# Side-chain variants of a minibinder against SixA

A loop tryptophan is the most distinctive residue of this site on the phosphohistidine phosphatase SixA from Pseudomonadota. The site also includes a strand near the target's C-terminus and several arginines.

Target sequence: MDLIVWRHADAGDAEADPASDAGRRLTERGRKQAERMARWLQARLPERYTVLSSPAARARETAEALGAKVRVDARLGPGADVAQCLAALDWPEGPEARSRHVVLVGHQPTLGRLVSLLLSAEEADWSVKKGAIWWLTTREREGRAQVVLRAAISPDLA

Starting minibinder, 90 residues: SPEDPGISLDLILPVNDEYDANRLAVKILLYLMKYDIEFLAIVEPVEIGGERRYMMTVIMDNEEDLQAKKKQILEIFERASKELAEELAQ

Predicted complex (target, then binder):
């Protein structure tokens, strides 16, 4: 399985009201960030891939830049833990038998903890900037899946 | 632009196991994040002298940015490589 971990692009400052914050949309800068990262991904993704997104508007809008079908999963929302992300992924097999590439769009601090757990076996608060991508690949070693890094990309450099 | 000569630094990772290459790449990225260095990084297999090796390509925004940070990135690479080597010897 290839896992593309993608933090939603710039959406400005959090809002105190949870319902208003869930509806907070990308800024103009955030939309451009998402478009740049989507072009970078589209040049490198295979024909078939799955897109999973947090239900938050900013995550869905980021994912929608790919132009593929976006599957919304409540287990990816703000405040999700790593176990919920792994369940949504059906890790390590993946959510679809015909798709070996999964794009996951979500939030900090959860994505930094997910990436750190998968790459280093420990949850840590790794920095994942808005719009950034961490591309991970599973390998088999000694009958167990192991995770390796393929790319890490800031949206300002894509 | 990523295709412009002189905006990338290719780091041949001094290991021949993909998992050790991954460990080294992660160490390098953690240092880059710690020092607030913006980057695009790609890790890919390469063949050198008939052997499978691993290359980490670090891409900067432009040639001036690369030249300003090149010495620091190479120091990070040497430090991370030494730390990994010490860990593998234990």
């Amino acid at each position: 399985m290839d896992l593309i971990v993608w933090r939603h692009a710039d959406a400005g400052d959090a809002e105190a009201d949870p319902a208003s914050d869930a509806g907070r949309r990308l800024t103009e800068r955030g939309r451009k960030q998402a478009e740049r990262m989507a072009r970078w991904l589209q040049a490198r993704l295979p024909e078939r891939y799955t897109v999973l997104s947090s239900p938050a508007a900013r995550a869905r809008e980021t994912a929608e830049a790919l132009g593929a079908k976006v599957r919304v999963d409540a287990r990816l929302g703000p405040g999700a833990d790593v176990a919920q992300c792994l369940a949504a992924l059906d890790w390590p097999e993946g959510p679809e038998a015909r798709s070996r590439h999964v794009v996951l769009v979500g939030h900090q601090p959860t994505l930094g903890r997910l990436v750190s757990l998968l790459l280093s076996a420990e949850e840590a608060d790794w920095s994942v900037k808005k719009g950034a991508i961490w591309w991970l690949t599973t390998r088999e070693r000694e009958g167990r899946a192991q995770v390796v890094l393929r790319a890490a990309i800031s949206p300002d450099l894509a | 632009s990523p295709e412009d000569p002189g905006i990338s630094l290719d780091l041949i990772l001094p290991v021949n196991d993909e998992y050790d290459a991954n460990r080294l790449a992660v160490k390098i990225l953690l240092y880059l994040m710690k020092y607030d260095i913006e980057f695009l990084a790609i890790v890919e297999p390469v063949e050198i002298g008939g052997e499978r090796r691993y290359m980490m390509t670090v891409i900067m925004d432009n040639e001036e940015d690369l030249q300003a940070k090149k010495k620091q990135i190479l120091e990070i690479f040497e430090r991370a490589s030494k730390e990994l080597a010490e860990e593998l010897a234990q």

All structures and outcomes were computed predictions, and none was measured in a laboratory.

## Step 1: Val26 to Met

Mutating binder Val26 to Met was predicted to weaken binding greatly. Val26, in the first helix, had rested against target Leu119 and Trp126. The variant could not be placed reliably, so crowding by the longer methionine was only an inference. The starting sequence remained the working design.

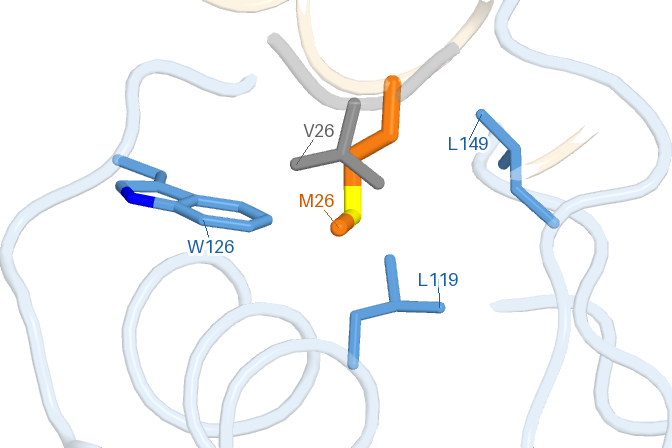
Val26 to Met beside target Leu119, Trp126 and Leu149, with the old side chain gray, the new one orange and target residues blue. Each close-up shows one of several predicted models, with close polar atoms joined by dashes; a bond that most other predictions lack is treated as absent in the text.

## Step 2: Leu30 to Val

Benchmarked against the working design, the Leu30 to Val variant ranked about equally for predicted binding. Both side chains reached target Trp126 from the first helix, suggesting that a shorter hydrophobic group sufficed. Leu30 was retained.

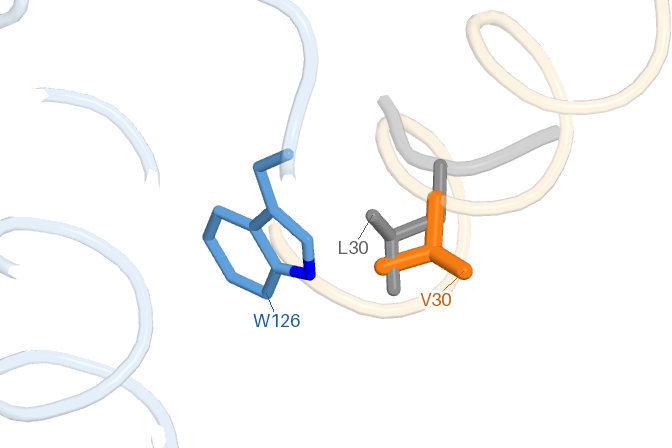
Leu30 to Val beside target Trp126.

## Step 3: Phe39 to Ala

For the Phe39 to Ala variant, predicted affinity fell. This binder loop residue had contacted target Ala152 and shared a backbone hydrogen bond with target Ser154. No dependable bound model emerged with alanine, perhaps because the ring had supported the loop. Phe39 stayed.

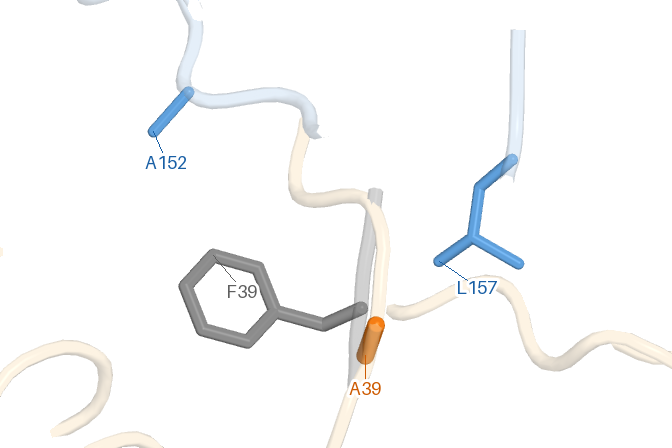
Phe39 to Ala near target Ala152 and Leu157.

## Step 4: Asn22 to Gly and Glu38 to Gln

Together, Asn22 to Gly and Glu38 to Gln weakened modelled binding. In the binder helix, glycine gave up a hydrogen bond to the target Leu149 backbone and most contact with target Val148. In the loop, glutamine replaced a salt bridge to target Lys129 with a hydrogen bond and lost target Ser154 and Leu157. Either mutation could have been responsible, and neither was kept.

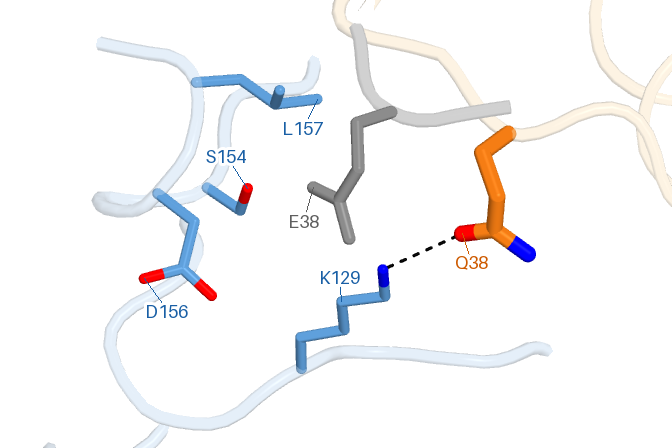
Glu38 to Gln among target Lys129, Ser154, Asp156 and Leu157.

## Step 5: Glu18 to Arg and Asn22 to Phe

The variant combining Glu18 to Arg and Asn22 to Phe ranked far below the working design for predicted binding. Its position on the target was uncertain. Arginine reversed a charge that had paired with target Arg139, while phenylalanine put a bulky ring where asparagine had bonded to the target backbone. Repulsion and crowding were both plausible, and the pair was dropped.

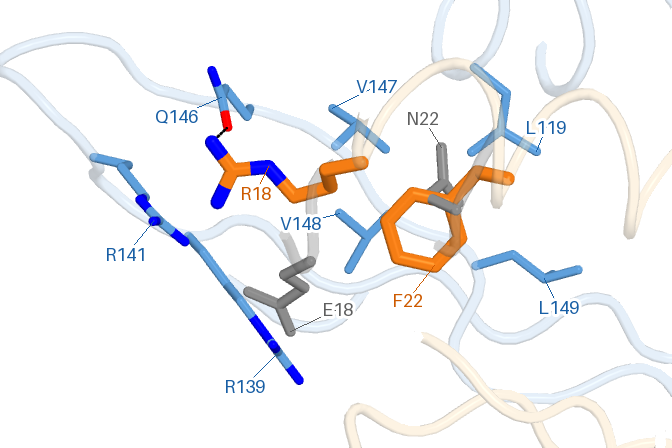
Glu18 to Arg and Asn22 to Phe near target Arg139, Val148 and Leu149.

## Step 6: Asn22 to Ser

With Asn22 to Ser, predicted affinity rose sharply. Serine preserved both the contact with target Val148 and the hydrogen bond to the target Leu149 backbone. Elsewhere, binder Glu18 gained a salt bridge to target Arg150, and binder Val26 and Ile42 reached target Leu149 and Trp40, respectively. The shorter polar side chain may have let the helix settle closer. This variant became the working design.

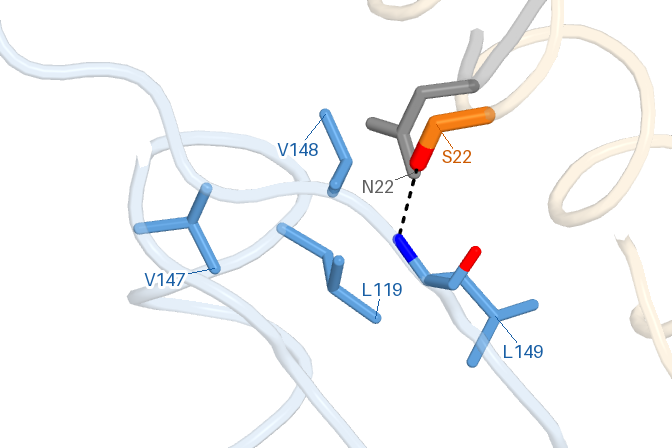
Asn22 to Ser beside target Leu119, Val148 and Leu149.

## Step 7: Val43 to Leu

Changing Val43 to Leu left predicted binding essentially as it was. This residue in the binder's second strand kept its backbone hydrogen bond with target Arg150 and added side-chain contact there, while binder Glu18 lost its salt bridge to that arginine. The effects may have cancelled, and Val43 was retained.

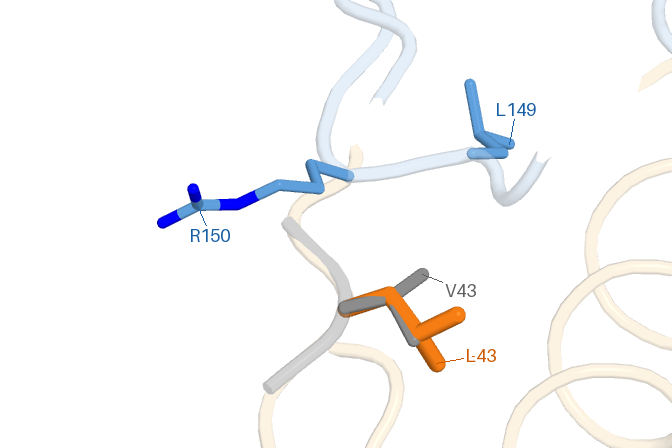
Val43 to Leu beside target Leu149 and Arg150.

## Step 8: Tyr19 to His

The Tyr19 to His variant ranked about level with the working design for computed binding. From the binder helix, either ring lay against target Gln146 and Val148, so the smaller one appeared adequate. Binder Glu18 again lost its bridge to target Arg150. The mutation was not carried forward.

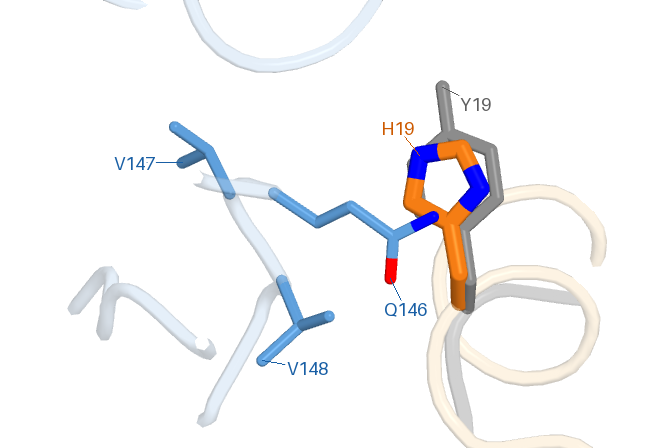
Tyr19 to His beside target Gln146, Val147 and Val148.

## Step 9: Val43 to Ala

For the Val43 to Ala variant, expected affinity fell. The backbone hydrogen bond with target Arg150 persisted, and the contacts did not explain the decline. Since leucine had been tolerated, the binder strand may have needed more hydrophobic bulk than alanine offered. Valine stayed.

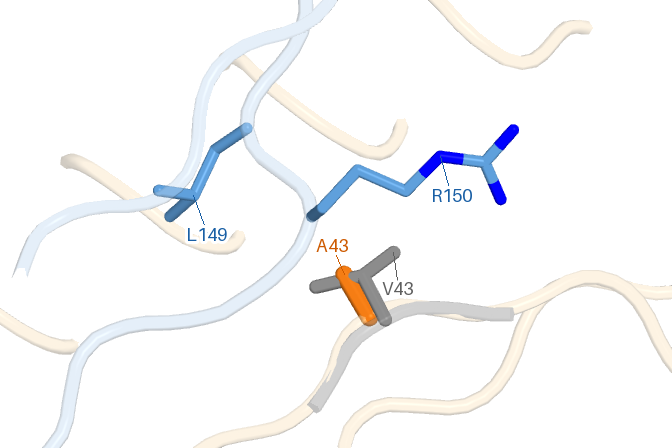
Val43 to Ala beside target Leu149 and Arg150.

## Step 10: Ala25 to Val and Val26 to Arg

Ala25 to Val with Val26 to Arg greatly weakened predicted binding. Binder position 25 only grazed target Leu149 in either form. Arg26 still met target Trp126 but traded target Leu119 and Leu149 for Ser120. A long, charged side chain probably suited this hydrophobic patch poorly, although its effect was not isolated. Both mutations were discarded.

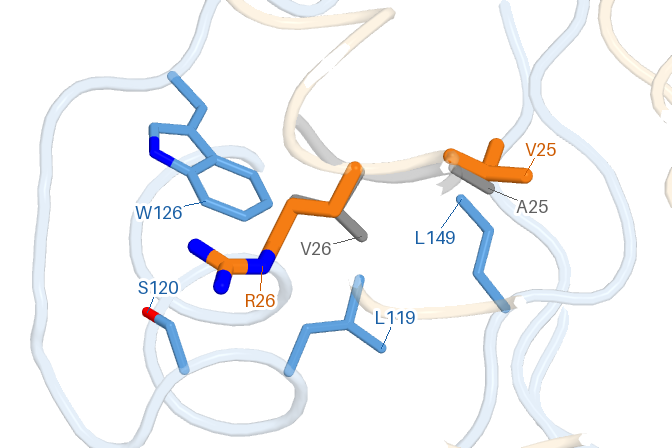
Ala25 to Val and Val26 to Arg near target Leu119, Ser120, Trp126 and Leu149.

## Step 11: Glu18 to Gln

Against the working design, the Glu18 to Gln variant ranked about equally for predicted binding. The neutral amide stayed against target Val148 but lost the salt bridges to target Arg139 and Arg150, implying that these added little. Glu18 remained in place.

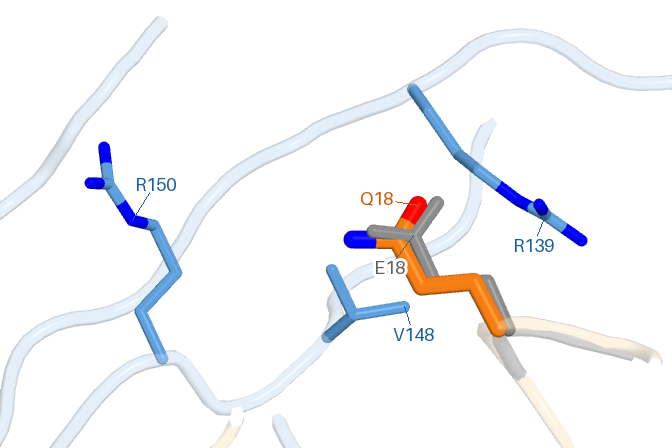
Glu18 to Gln among target Arg139, Val148 and Arg150.

## Step 12: Ile7 to Arg

With Ile7 to Arg, modelled affinity rose. Isoleucine in this binder loop had made no consistent target contact, and arginine merely brushed target Leu157, while binder Glu38 lost its hydrogen bond to target Ser154. These contacts did not account for the gain. Arg7 joined Ser22 in the working design.

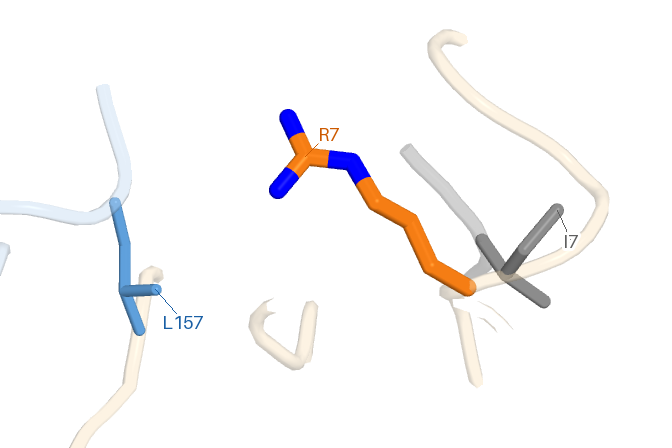
Ile7 to Arg near target Leu157.

## Step 13: Tyr19 to Thr

Mutating Tyr19 to Thr left computed binding about the same. Threonine hydrogen-bonded to target Gln146, against which the ring had rested, suggesting that this helix position did not require an aromatic residue. Tyr19 was retained.

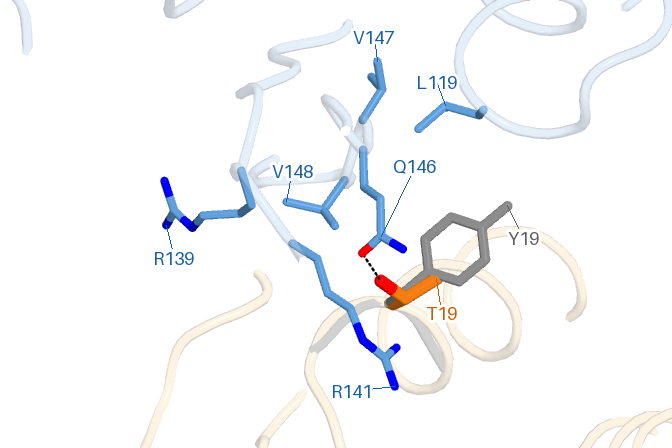
Tyr19 to Thr near target Arg141, Gln146 and Val148.

## Step 14: Met33 to Leu and Ala41 to Val

The variant carrying Met33 to Leu and Ala41 to Val ranked alongside the working design for predicted binding. In the binder helix, methionine had lain against target Trp126, Ser127 and Trp134, whereas leucine only skimmed the latter two. In the strand, valine kept the backbone hydrogen bond with target Ala152. The mutations may have been individually neutral or offsetting, and neither was kept.

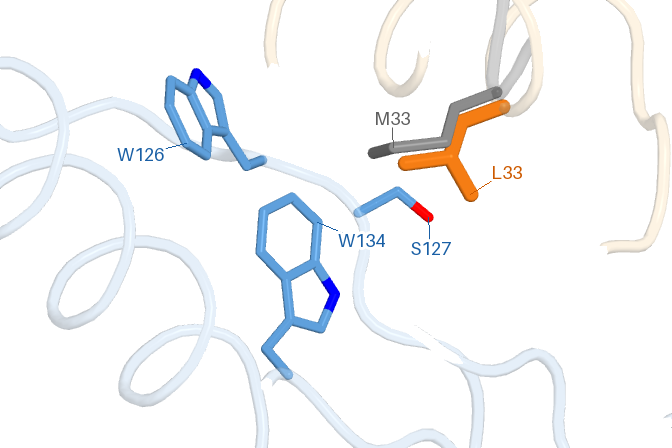
Met33 to Leu beside target Trp126, Ser127 and Trp134.

## Step 15: Asp4 to Tyr and Leu40 to Ser

For Asp4 to Tyr combined with Leu40 to Ser, predicted affinity rose. Binder loop position 4, previously without a stable partner, hydrogen-bonded to target Trp40. In the second strand, Ser40 kept leucine's contacts with target Ile153 and Leu157 and added hydrogen bonds to the backbone of target Ser154 and Leu157. The new polar contacts probably outweighed losses that included the salt bridge from binder Glu38 to target Lys129, but neither mutation could be credited alone. Both entered the working design.

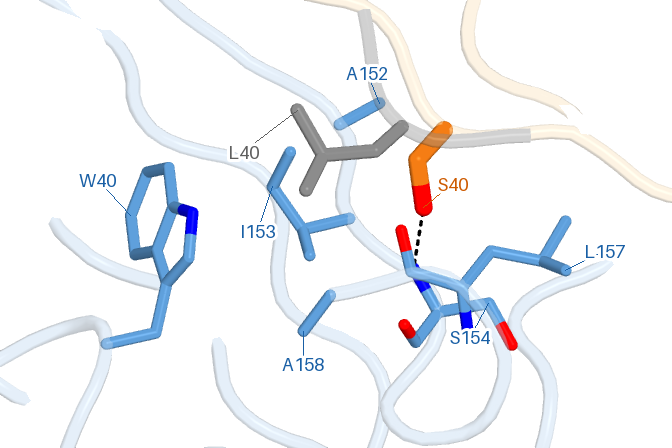
Leu40 to Ser among target Trp40, Ile153, Ser154 and Leu157.

## Step 16: Tyr19 to Phe and Ser22 to Met

Tyr19 to Phe with Ser22 to Met was predicted to weaken binding. Both helix residues touched more of the target, Phe19 adding Arg139 and Arg141, and Met22 reaching Leu119. However, the hydrogen bond to the target Leu149 backbone disappeared, and binder Val26 lost target Leu119. Earlier tolerance at position 19 made methionine the likelier cause, though this was not tested separately. The pair was dropped.

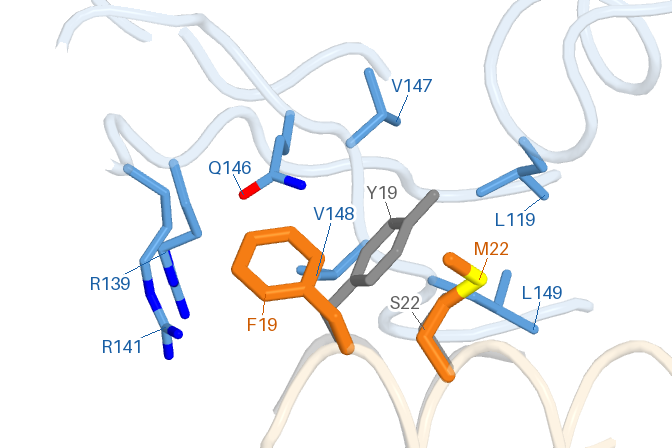
Tyr19 to Phe and Ser22 to Met near target Leu119, Arg139, Val148 and Leu149.

## The final design and what the predictions favor

The best design was that of step 15, which carried Asp4 to Tyr, Ile7 to Arg, Asn22 to Ser and Leu40 to Ser. It ranked far above the start for predicted binding, and its interface was modelled with confidence.

Final sequence: SPEYPGRSLDLILPVNDEYDASRLAVKILLYLMKYDIEFSAIVEPVEIGGERRYMMTVIMDNEEDLQAKKKQILEIFERASKELAEELAQ

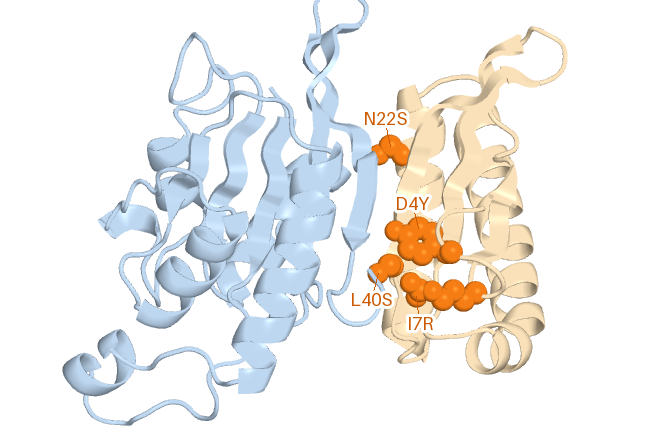
The final complex, with the target pale blue, the binder pale orange and side chains that differ from the start as orange spheres.

The predictions favored a binder helix covering target Leu119, Trp126, Trp134 and Leu149, with compact valine at binder position 26 and hydrophobic residues at 29, 30 and 33. The largest gain came from serine at binder position 22, small yet able to hydrogen-bond to the target backbone. Binder positions 18 and 19 were more permissive, accepting glutamine at the former and histidine or threonine at the latter.

Alongside the helix, the preferred designs paired the backbone of binder residues 41 and 43 with target Ala152 and Arg150, with valine or leucine at binder position 43 and phenylalanine at 39. Binder Arg7 was also favored, as were Tyr4 and Ser40 together. The predictions argued against methionine at binder position 26 and alanine at 39 or 43. On the evidence of paired mutations only, they also disfavored arginine at 18 or 26, and glycine or a bulky nonpolar residue at 22.